# Minibinder variants against a Streptomyces amidohydrolase-related protein

The target was an amidohydrolase-related domain-containing protein from Streptomyces capitiformicae, possibly a single domain of it. Its binding site comprised a β-strand, an adjacent helical surface bearing hydrophobic and acidic side chains, and nearby loops.

Target sequence: MRTVKPRPAHQAASESIHIHSAGCYSDRETYSEHFVTEESIAILAMLRSEVFTDFPSLRVMISHGGGSVPYQVGRWQAEVLHPGLGGNPDSERFETSLRRFWFDTVLHYPPSLELLLKLVGPDRVLFGTEKPGSGSAPNPETGLDFDDIKPVIEGFDFLTDADRKAVFEDNARAFFPGLKNHLA

Starting minibinder, 67 residues: DESVTVVLTINVKAGTDIDELAKKIMKVIREIKKEYPDADISVIVDADPGDDDDDDDFDIDVDIFEV

Folding the sequences together gives this model.
Amino acid sequence: MRTVKPRPAHQAASESIHIHSAGCYSDRETYSEHFVTEESIAILAMLRSEVFTDFPSLRVMISHGGGSVPYQVGRWQAEVLHPGLGGNPDSERFETSLRRFWFDTVLHYPPSLELLLKLVGPDRVLFGTEKPGSGSAPNPETGLDFDDIKPVIEGFDFLTDADRKAVFEDNARAFFPGLKNHLA
Amino acid sequence: DESVTVVLTINVKAGTDIDELAKKIMKVIREIKKEYPDADISVIVDADPGDDDDDDDFDIDVDIFEV
Repeated sequence: MRTVKPRPAHQAASESIHIHSAGCYSDRETYSEHFVTEESIAILAMLRSEVFTDFPSLRVMISHGGGSVPYQVGRWQAEVLHPGLGGNPDSERFETSLRRFWFDTVLHYPPSLELLLKLVGPDRVLFGTEKPGSGSAPNPETGLDFDDIKPVIEGFDFLTDADRKAVFEDNARAFFPGLKNHLA
Repeated sequence: DESVTVVLTINVKAGTDIDELAKKIMKVIREIKKEYPDADISVIVDADPGDDDDDDDFDIDVDIFEV
């Protein structure tokens, strides 16, 4: 007798809140998506809080290139300005808000690296690879590992020499200014 | 007095409560500023699978460096 069941999606959503938050990790296929999801949530959590108002000099870096947020930036720009979604047309643009953060380069894919660098600017991006790690697999198209991204960044013709120096050196000094003797 | 640099590493986990994350970060920063009012603070947000028995939605590691 299953003809009068409530809509599955609505019933599943009300039942699954705890299951979802309990980390429905399967094998390693959902493992890495969890990382980028939680980092994306952290961006949104900090932006909806008073953390940057209360601490205007705070520097915050988001690992894994900011999770999904740079890829989904258009969605968040629309939502913060949209009255029908709880937004306000007079709000700060989300792209501007995103510049409060710094980002690493752990993305393993040249088009994603290009997107990040063009979106937030090379002055907000710190070189990092997580090597060795999940990206340390051979890419059959290049003969390098997927996380061998230094040559990728060096090769972007939209970057100046100063931009490359910022990404590889100066931004780390700016992000960790009291640690210059410890960064040797 | 001596300047200090503090690095907070926030290890976010599955099921992170969006409202509690920011409140906890701000609380930790306020505690640091009580002891080191001129502290220069940098925050790194990273993901960590965490301990399966851990009740926290996230972990905060605090590293303090004298200039």

In the starting design, the binder's second strand paired with the target strand around Arg59 and Met61, while its helix lay along the surface from target Ile41 to Leu58. All structures and binding effects described here came from computation rather than measurement. Each variant was made from, and compared with, the best design so far, called the reference.

## 1. p.Val45Tyr, p.Pro49Ile and p.Phe65Tyr

Binder Val45, in the second strand, touched target Ile62. Loop residue Pro49 rested against target Tyr31 and Phe35, and third-strand Phe65 against target Leu179 and His182. Together, the mutations were predicted to impair binding and were dropped.

Tyr45 kept the strand pairing and also reached target Glu39, Ala42 and Met46. Ile49 kept proline's partners, Tyr65 moved to target Val4, and the binder shifted. Crowding at position 45 or the lost contacts at 65 may have been responsible, but neither was tested alone.

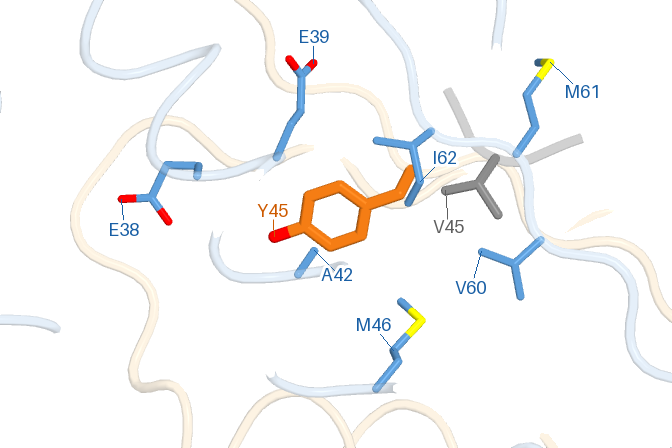
Binder p.Val45Tyr, with the old side chain gray, the new one orange, and target residues including Glu39, Met46 and Ile62 blue. Each close-up shows one of several predicted models, with close polar atoms joined by dashes; some don't hold up in repeat predictions, and the text doesn't count them.

## 2. p.Thr5Asn

Thr5, in the binder's first strand, lay against target Gly178 and Leu179. Computed binding was essentially unchanged, so the reference stayed. Asn5 touched only Gly178 and the binder moved, suggesting that either small polar side chain could serve here.

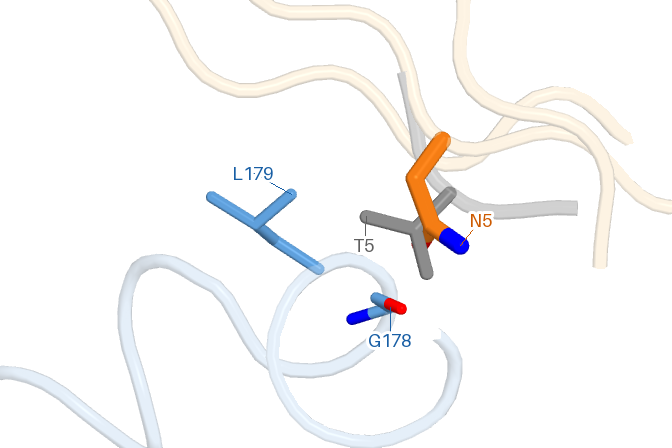
Binder p.Thr5Asn beside target Gly178 and Leu179.

## 3. p.Val7Ile and p.Ile29Val

First-strand Val7 contacted target Phe176, and Ile29 in the binder helix contacted target Phe55 and Leu58. The modelled interaction held steady, and the pair was not kept. In an altered pose, Ile7 still met Phe176, while the shorter Val29 lost Leu58. These conservative swaps were either both tolerated or offset each other.

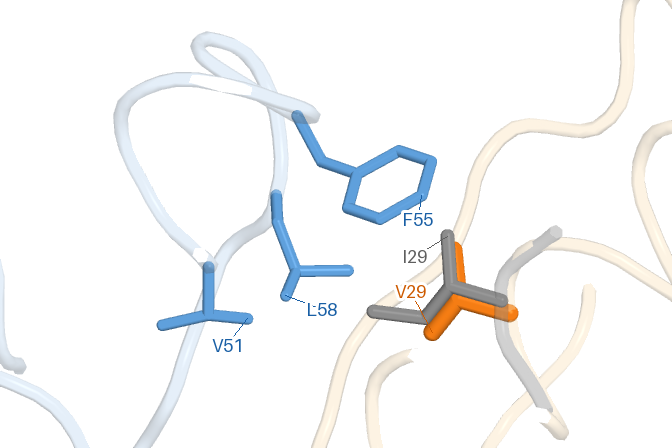
Binder p.Ile29Val near target Val51, Phe55 and Leu58.

## 4. p.Ile29Met

Binder Ile29, which sat on target Phe55 and Leu58, became an unbranched methionine. Computed binding went down, and isoleucine was retained.

Met29 reached the same partners, but the binder shifted, separating its Ile44 from target Phe175 and its Phe65 from target His182. The latter loss also occurred in neutral variants. A compact, β-branched side chain probably suited this patch better than a long, flexible one.

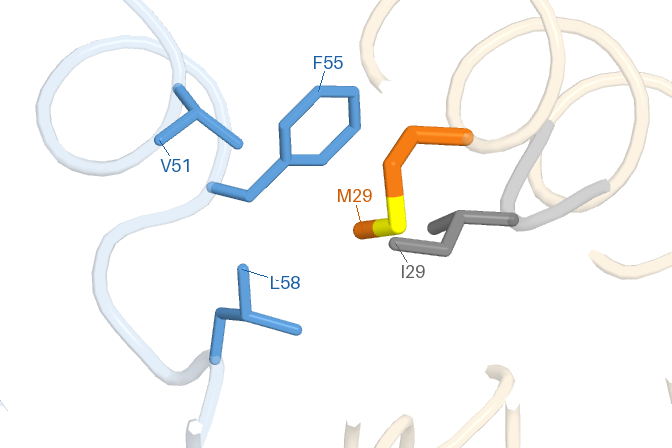
Binder p.Ile29Met with target Val51, Phe55 and Leu58.

## 5. p.Ala22Ile

Ala22, in the binder helix, only grazed target Ala45 and Ser49. The mutation was predicted to improve binding, and this variant became the reference.

Ile22 nestled against target Ala45 and Met46, plausibly filling hydrophobic space that alanine had left empty. As the binder resettled, its Lys33 met target Phe55, while its Thr5, Ile18 and Leu21 lost contact with target Leu179, Arg48 and Ala42, respectively.

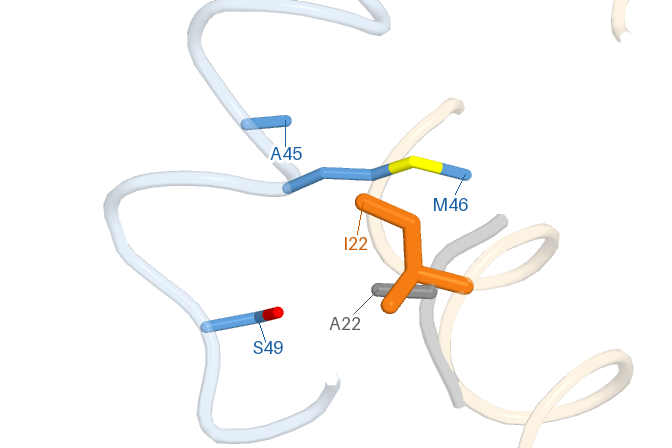
Binder p.Ala22Ile facing target Ala45, Met46 and Ser49.

## 6. p.Met26Arg

One helical turn further along, binder Met26 lay across target Glu50, Val51, Asp54 and Phe55. The modelled interaction got weaker with arginine, which was discarded.

Arg26 formed a salt bridge with Asp54 and still touched Phe55, but it left Glu50 and Val51. Binder Lys33 also lost Phe55. The new charge pair apparently could not make up for methionine's broad nonpolar contact.

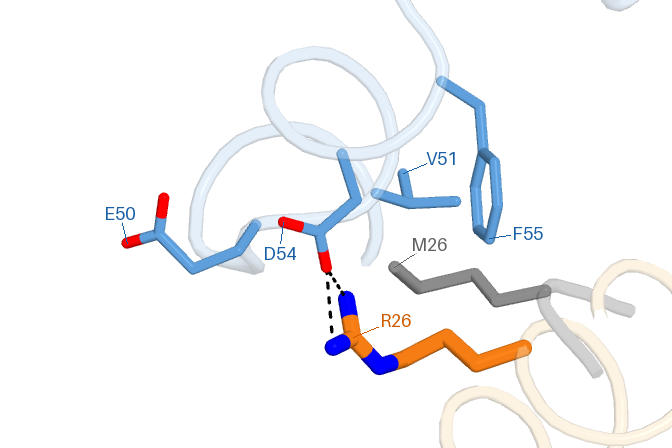
Binder p.Met26Arg among target Glu50, Val51, Asp54 and Phe55.

## 7. p.Pro49Tyr

Binder Pro49 leaned on the aromatic rings of target Tyr31 and Phe35. Tyrosine left predicted binding about where it was and was not adopted. It met the same residues, so an added ring seemed to offer no advantage in this loop.

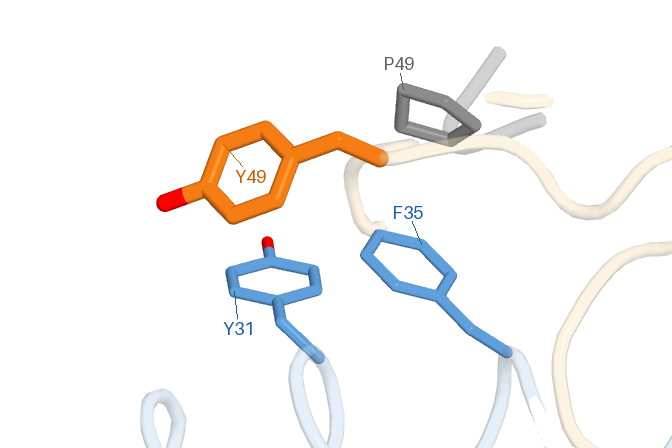
Binder p.Pro49Tyr next to target Tyr31 and Phe35.

## 8. p.Val43Ile and p.Pro49Asp

Second-strand Val43 touched target Leu58 and Val60, with backbone hydrogen bonds to target Arg59 and Met61. Binder Pro49 contacted target Tyr31 and Phe35. Computed binding scarcely moved, and the reference stood.

Ile43 preserved all of valine's contacts, while Asp49 kept only Tyr31. The intact strand pairing may explain why the combination was tolerated.

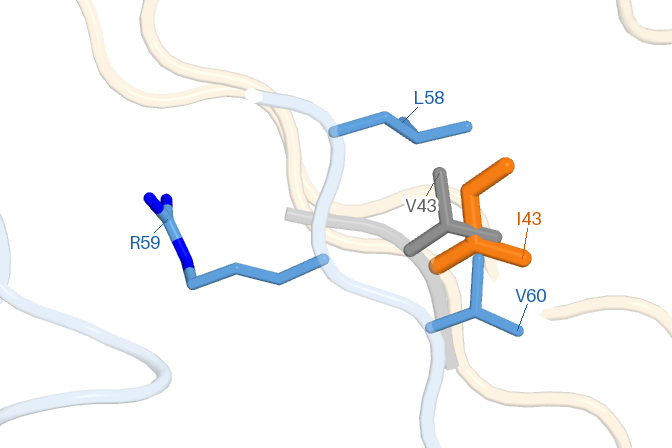
Binder p.Val43Ile alongside target Leu58, Arg59 and Val60.

## 9. p.Asp48Ser

Binder loop residue Asp48 made only glancing contact with target His34 and Phe35. No appreciable change in binding was predicted, so aspartate stayed. Ser48 gained a backbone hydrogen bond to His34, which perhaps added little because water could satisfy the same groups.

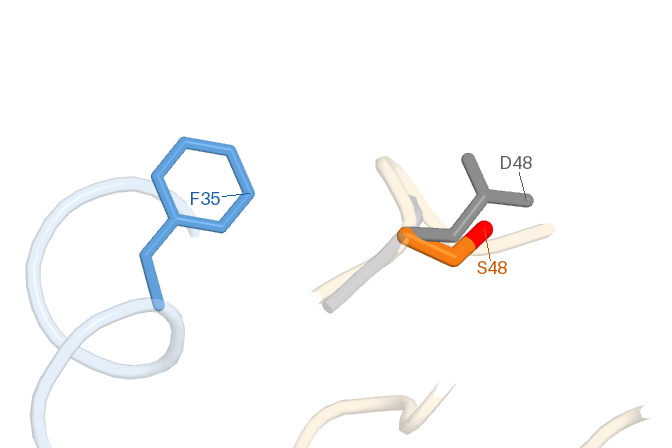
Binder p.Asp48Ser near target Phe35.

## 10. p.Thr5Asn, p.Ala14Pro and p.Pro49Asp

In the reference, binder Thr5 touched target Gly178, and binder Pro49 touched target Tyr31 and Phe35. Ala14, in a binder loop, contacted target His34 and made a backbone hydrogen bond to it. The combination was predicted to boost binding, and all three mutations entered the reference.

Asn5 extended to target Pro177. Pro14 lost the hydrogen bond but lay against target Tyr25, Tyr31 and His34, and Asp49 added a salt bridge with target Arg28. Proline may have stiffened its loop against this aromatic surface. Although the other two mutations had appeared in neutral variants, Pro14 was never tested alone, so the gain belonged to the set.

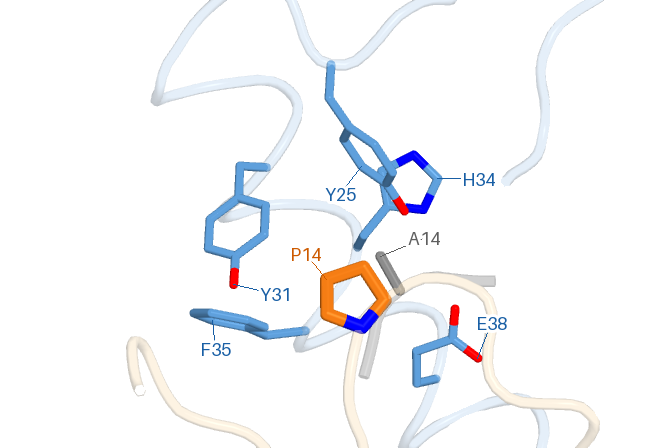
Binder p.Ala14Pro with target residues including Tyr25, Tyr31 and His34.

## 11. p.Val43Ile

Binder Val43, resting on target Leu58 and Val60, was now mutated by itself. The modelled interaction was about as strong as before, and the reference was retained. Ile43 made the same side-chain and backbone contacts, its extra carbon apparently finding nothing new to engage.

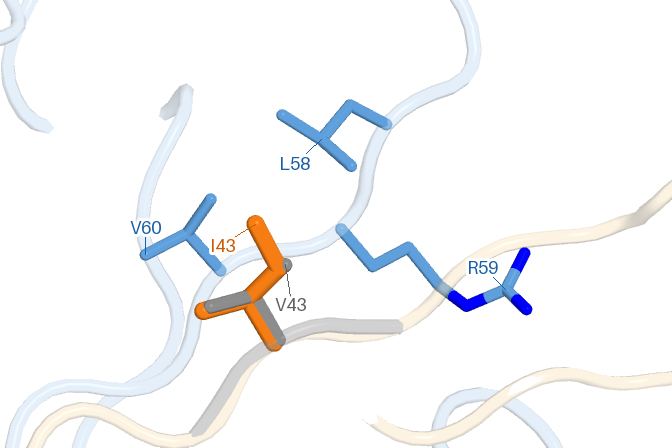
Binder p.Val43Ile opposite target Leu58, Arg59 and Val60.

## 12. p.Glu35Lys

Glu35, in the binder helix, had no persistent contact with the target. Reversing its charge had little effect on computed binding, and the mutation was set aside. Lys35 likewise found no stable partner, consistent with a position outside the interface.

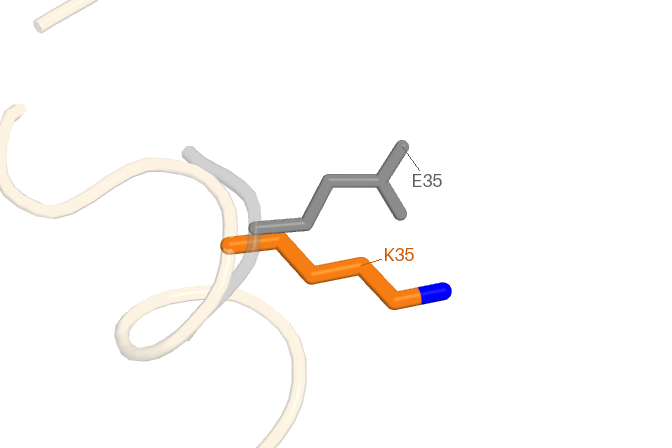
Binder p.Glu35Lys, with no target residue close enough to draw.

## 13. p.Ser42Val and p.Val43Ile

Second-strand Ser42 hydrogen-bonded to target Arg59 and to the backbone of target Phe175, against which it also rested. Its neighbour Val43 touched target Leu58 and Val60. This pair was predicted to diminish binding and was rejected.

Val42 touched target Arg59, Phe175 and Pro177 but lacked serine's hydrogen bonds, while Ile43 kept the usual contacts. The binder shifted: its Val7 moved from target Phe176 to Pro177, and its Ile41 lost a backbone hydrogen bond with Arg59. Since p.Val43Ile alone had been neutral, removal of the serine hydroxyl was the likely cause.

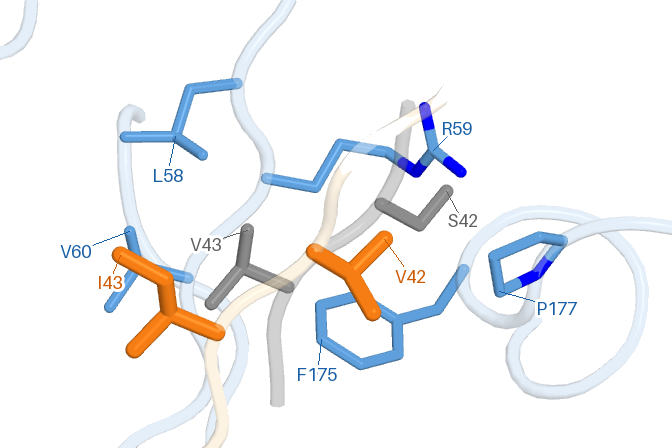
Binder p.Ser42Val and p.Val43Ile with target Leu58, Arg59, Val60, Phe175 and Pro177.

## 14. p.Ile18Met and p.Val43Ile

Ile18, early in the binder helix, contacted target Ile41 and Ala42, and binder Val43 again contacted target Leu58 and Val60. Computed binding went up, making this variant the reference.

Met18 kept its predecessor's partners and added target Glu38 and Ala45, while binder Ile22 gained target Ser49. Ile43 made no new contacts and had been neutral alone on the same reference. The gain therefore probably came from methionine stretching further along the target helix.

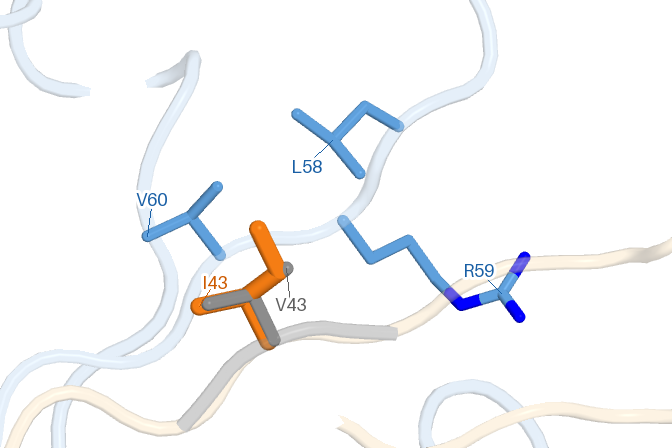
Binder p.Val43Ile against target Leu58, Arg59 and Val60.

## 15. p.Ala47Gly and p.Asp48Val

Binder loop residue Ala47 touched target Phe35 and Glu39, with a backbone hydrogen bond to the latter. Binder Asp48 just brushed target Tyr31 and Phe35. Predicted binding remained level, and neither mutation was kept.

Gly47 retained only the hydrogen bond, Val48 hardly reached Phe35, and binder Ile22 lost target Ser49. The side chains at these two loop positions seemed to contribute little.

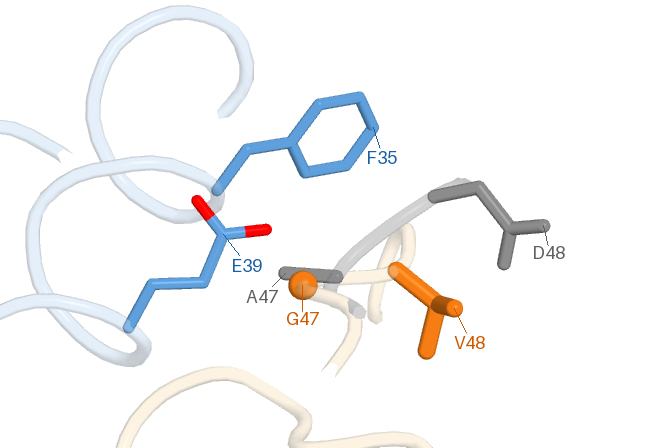
Binder p.Ala47Gly and p.Asp48Val near target Phe35 and Glu39.

## 16. p.Val45Ile, p.Ala47Gly and p.Asp48Val

Binder Val45 touched target Ile62 and made backbone hydrogen bonds to target Met61 and Ser63. It was mutated along with the same two loop residues, which bordered target Phe35. The modelled interaction was again much the same, leaving the reference in place.

Ile45 reproduced valine's contacts, and Gly47 and Val48 behaved as before. A slightly larger β-branched side chain appeared to fit the strand without adding anything.

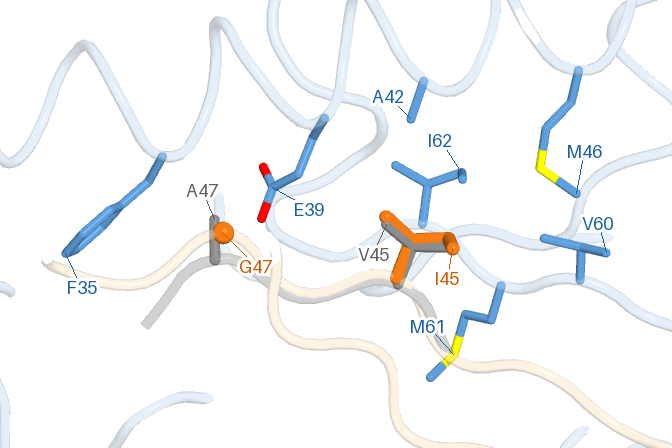
Binder p.Val45Ile and p.Ala47Gly with target residues including Phe35, Glu39, Met61 and Ile62.

## Final design

Variant 14 was the best overall, carrying p.Thr5Asn, p.Ala14Pro, p.Ile18Met, p.Ala22Ile, p.Val43Ile and p.Pro49Asp. Its predicted binding was far better than the starting design's, and its interface was modelled with confidence.

Final sequence: DESVNVVLTINVKPGTDMDELIKKIMKVIREIKKEYPDADISIIVDADDGDDDDDDDFDIDVDIFEV

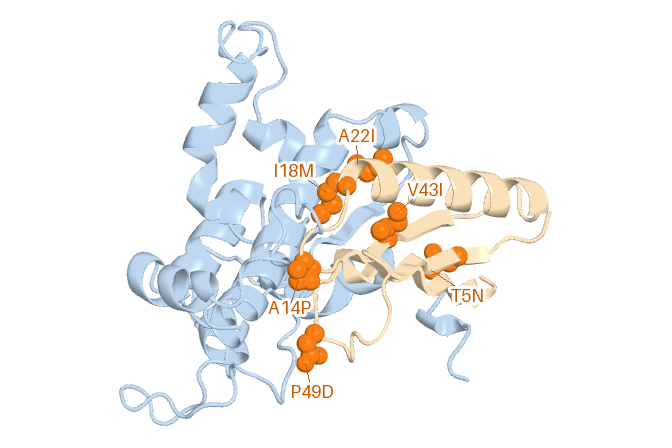
The final complex, with the target pale blue, the binder pale orange, and side chains differing from the start as orange spheres.

## What the predictions favored

The predictions favored a binder helix with substantial hydrophobic side chains: Met18 and Ile22 around target Ala45, Met26 across target Val51 and Phe55, and β-branched Ile29 on target Phe55 and Leu58. Beside it, the second strand paired with the target through the backbones of binder residues 41, 43 and 45, with valine or isoleucine acceptable at the last two. Binder Ser42 supplied a small hydrogen-bonding side chain, and binder Ile44 covered target Met61, Phe175 and Phe176. Salt bridges from binder Arg30 and Asp40 to target Asp54 and Arg59 were present at both start and finish but were never tested.

Binder Asn5, Pro14 and Asp49 were favored as a set, although the salt bridge to target Arg28 and proline's added tyrosine contacts were absent from the final model. Binder positions 47 to 49 were otherwise fairly permissive. The models argued against arginine at binder position 26, methionine at 29, probably valine at 42, and the combination of Tyr45, Ile49 and Tyr65.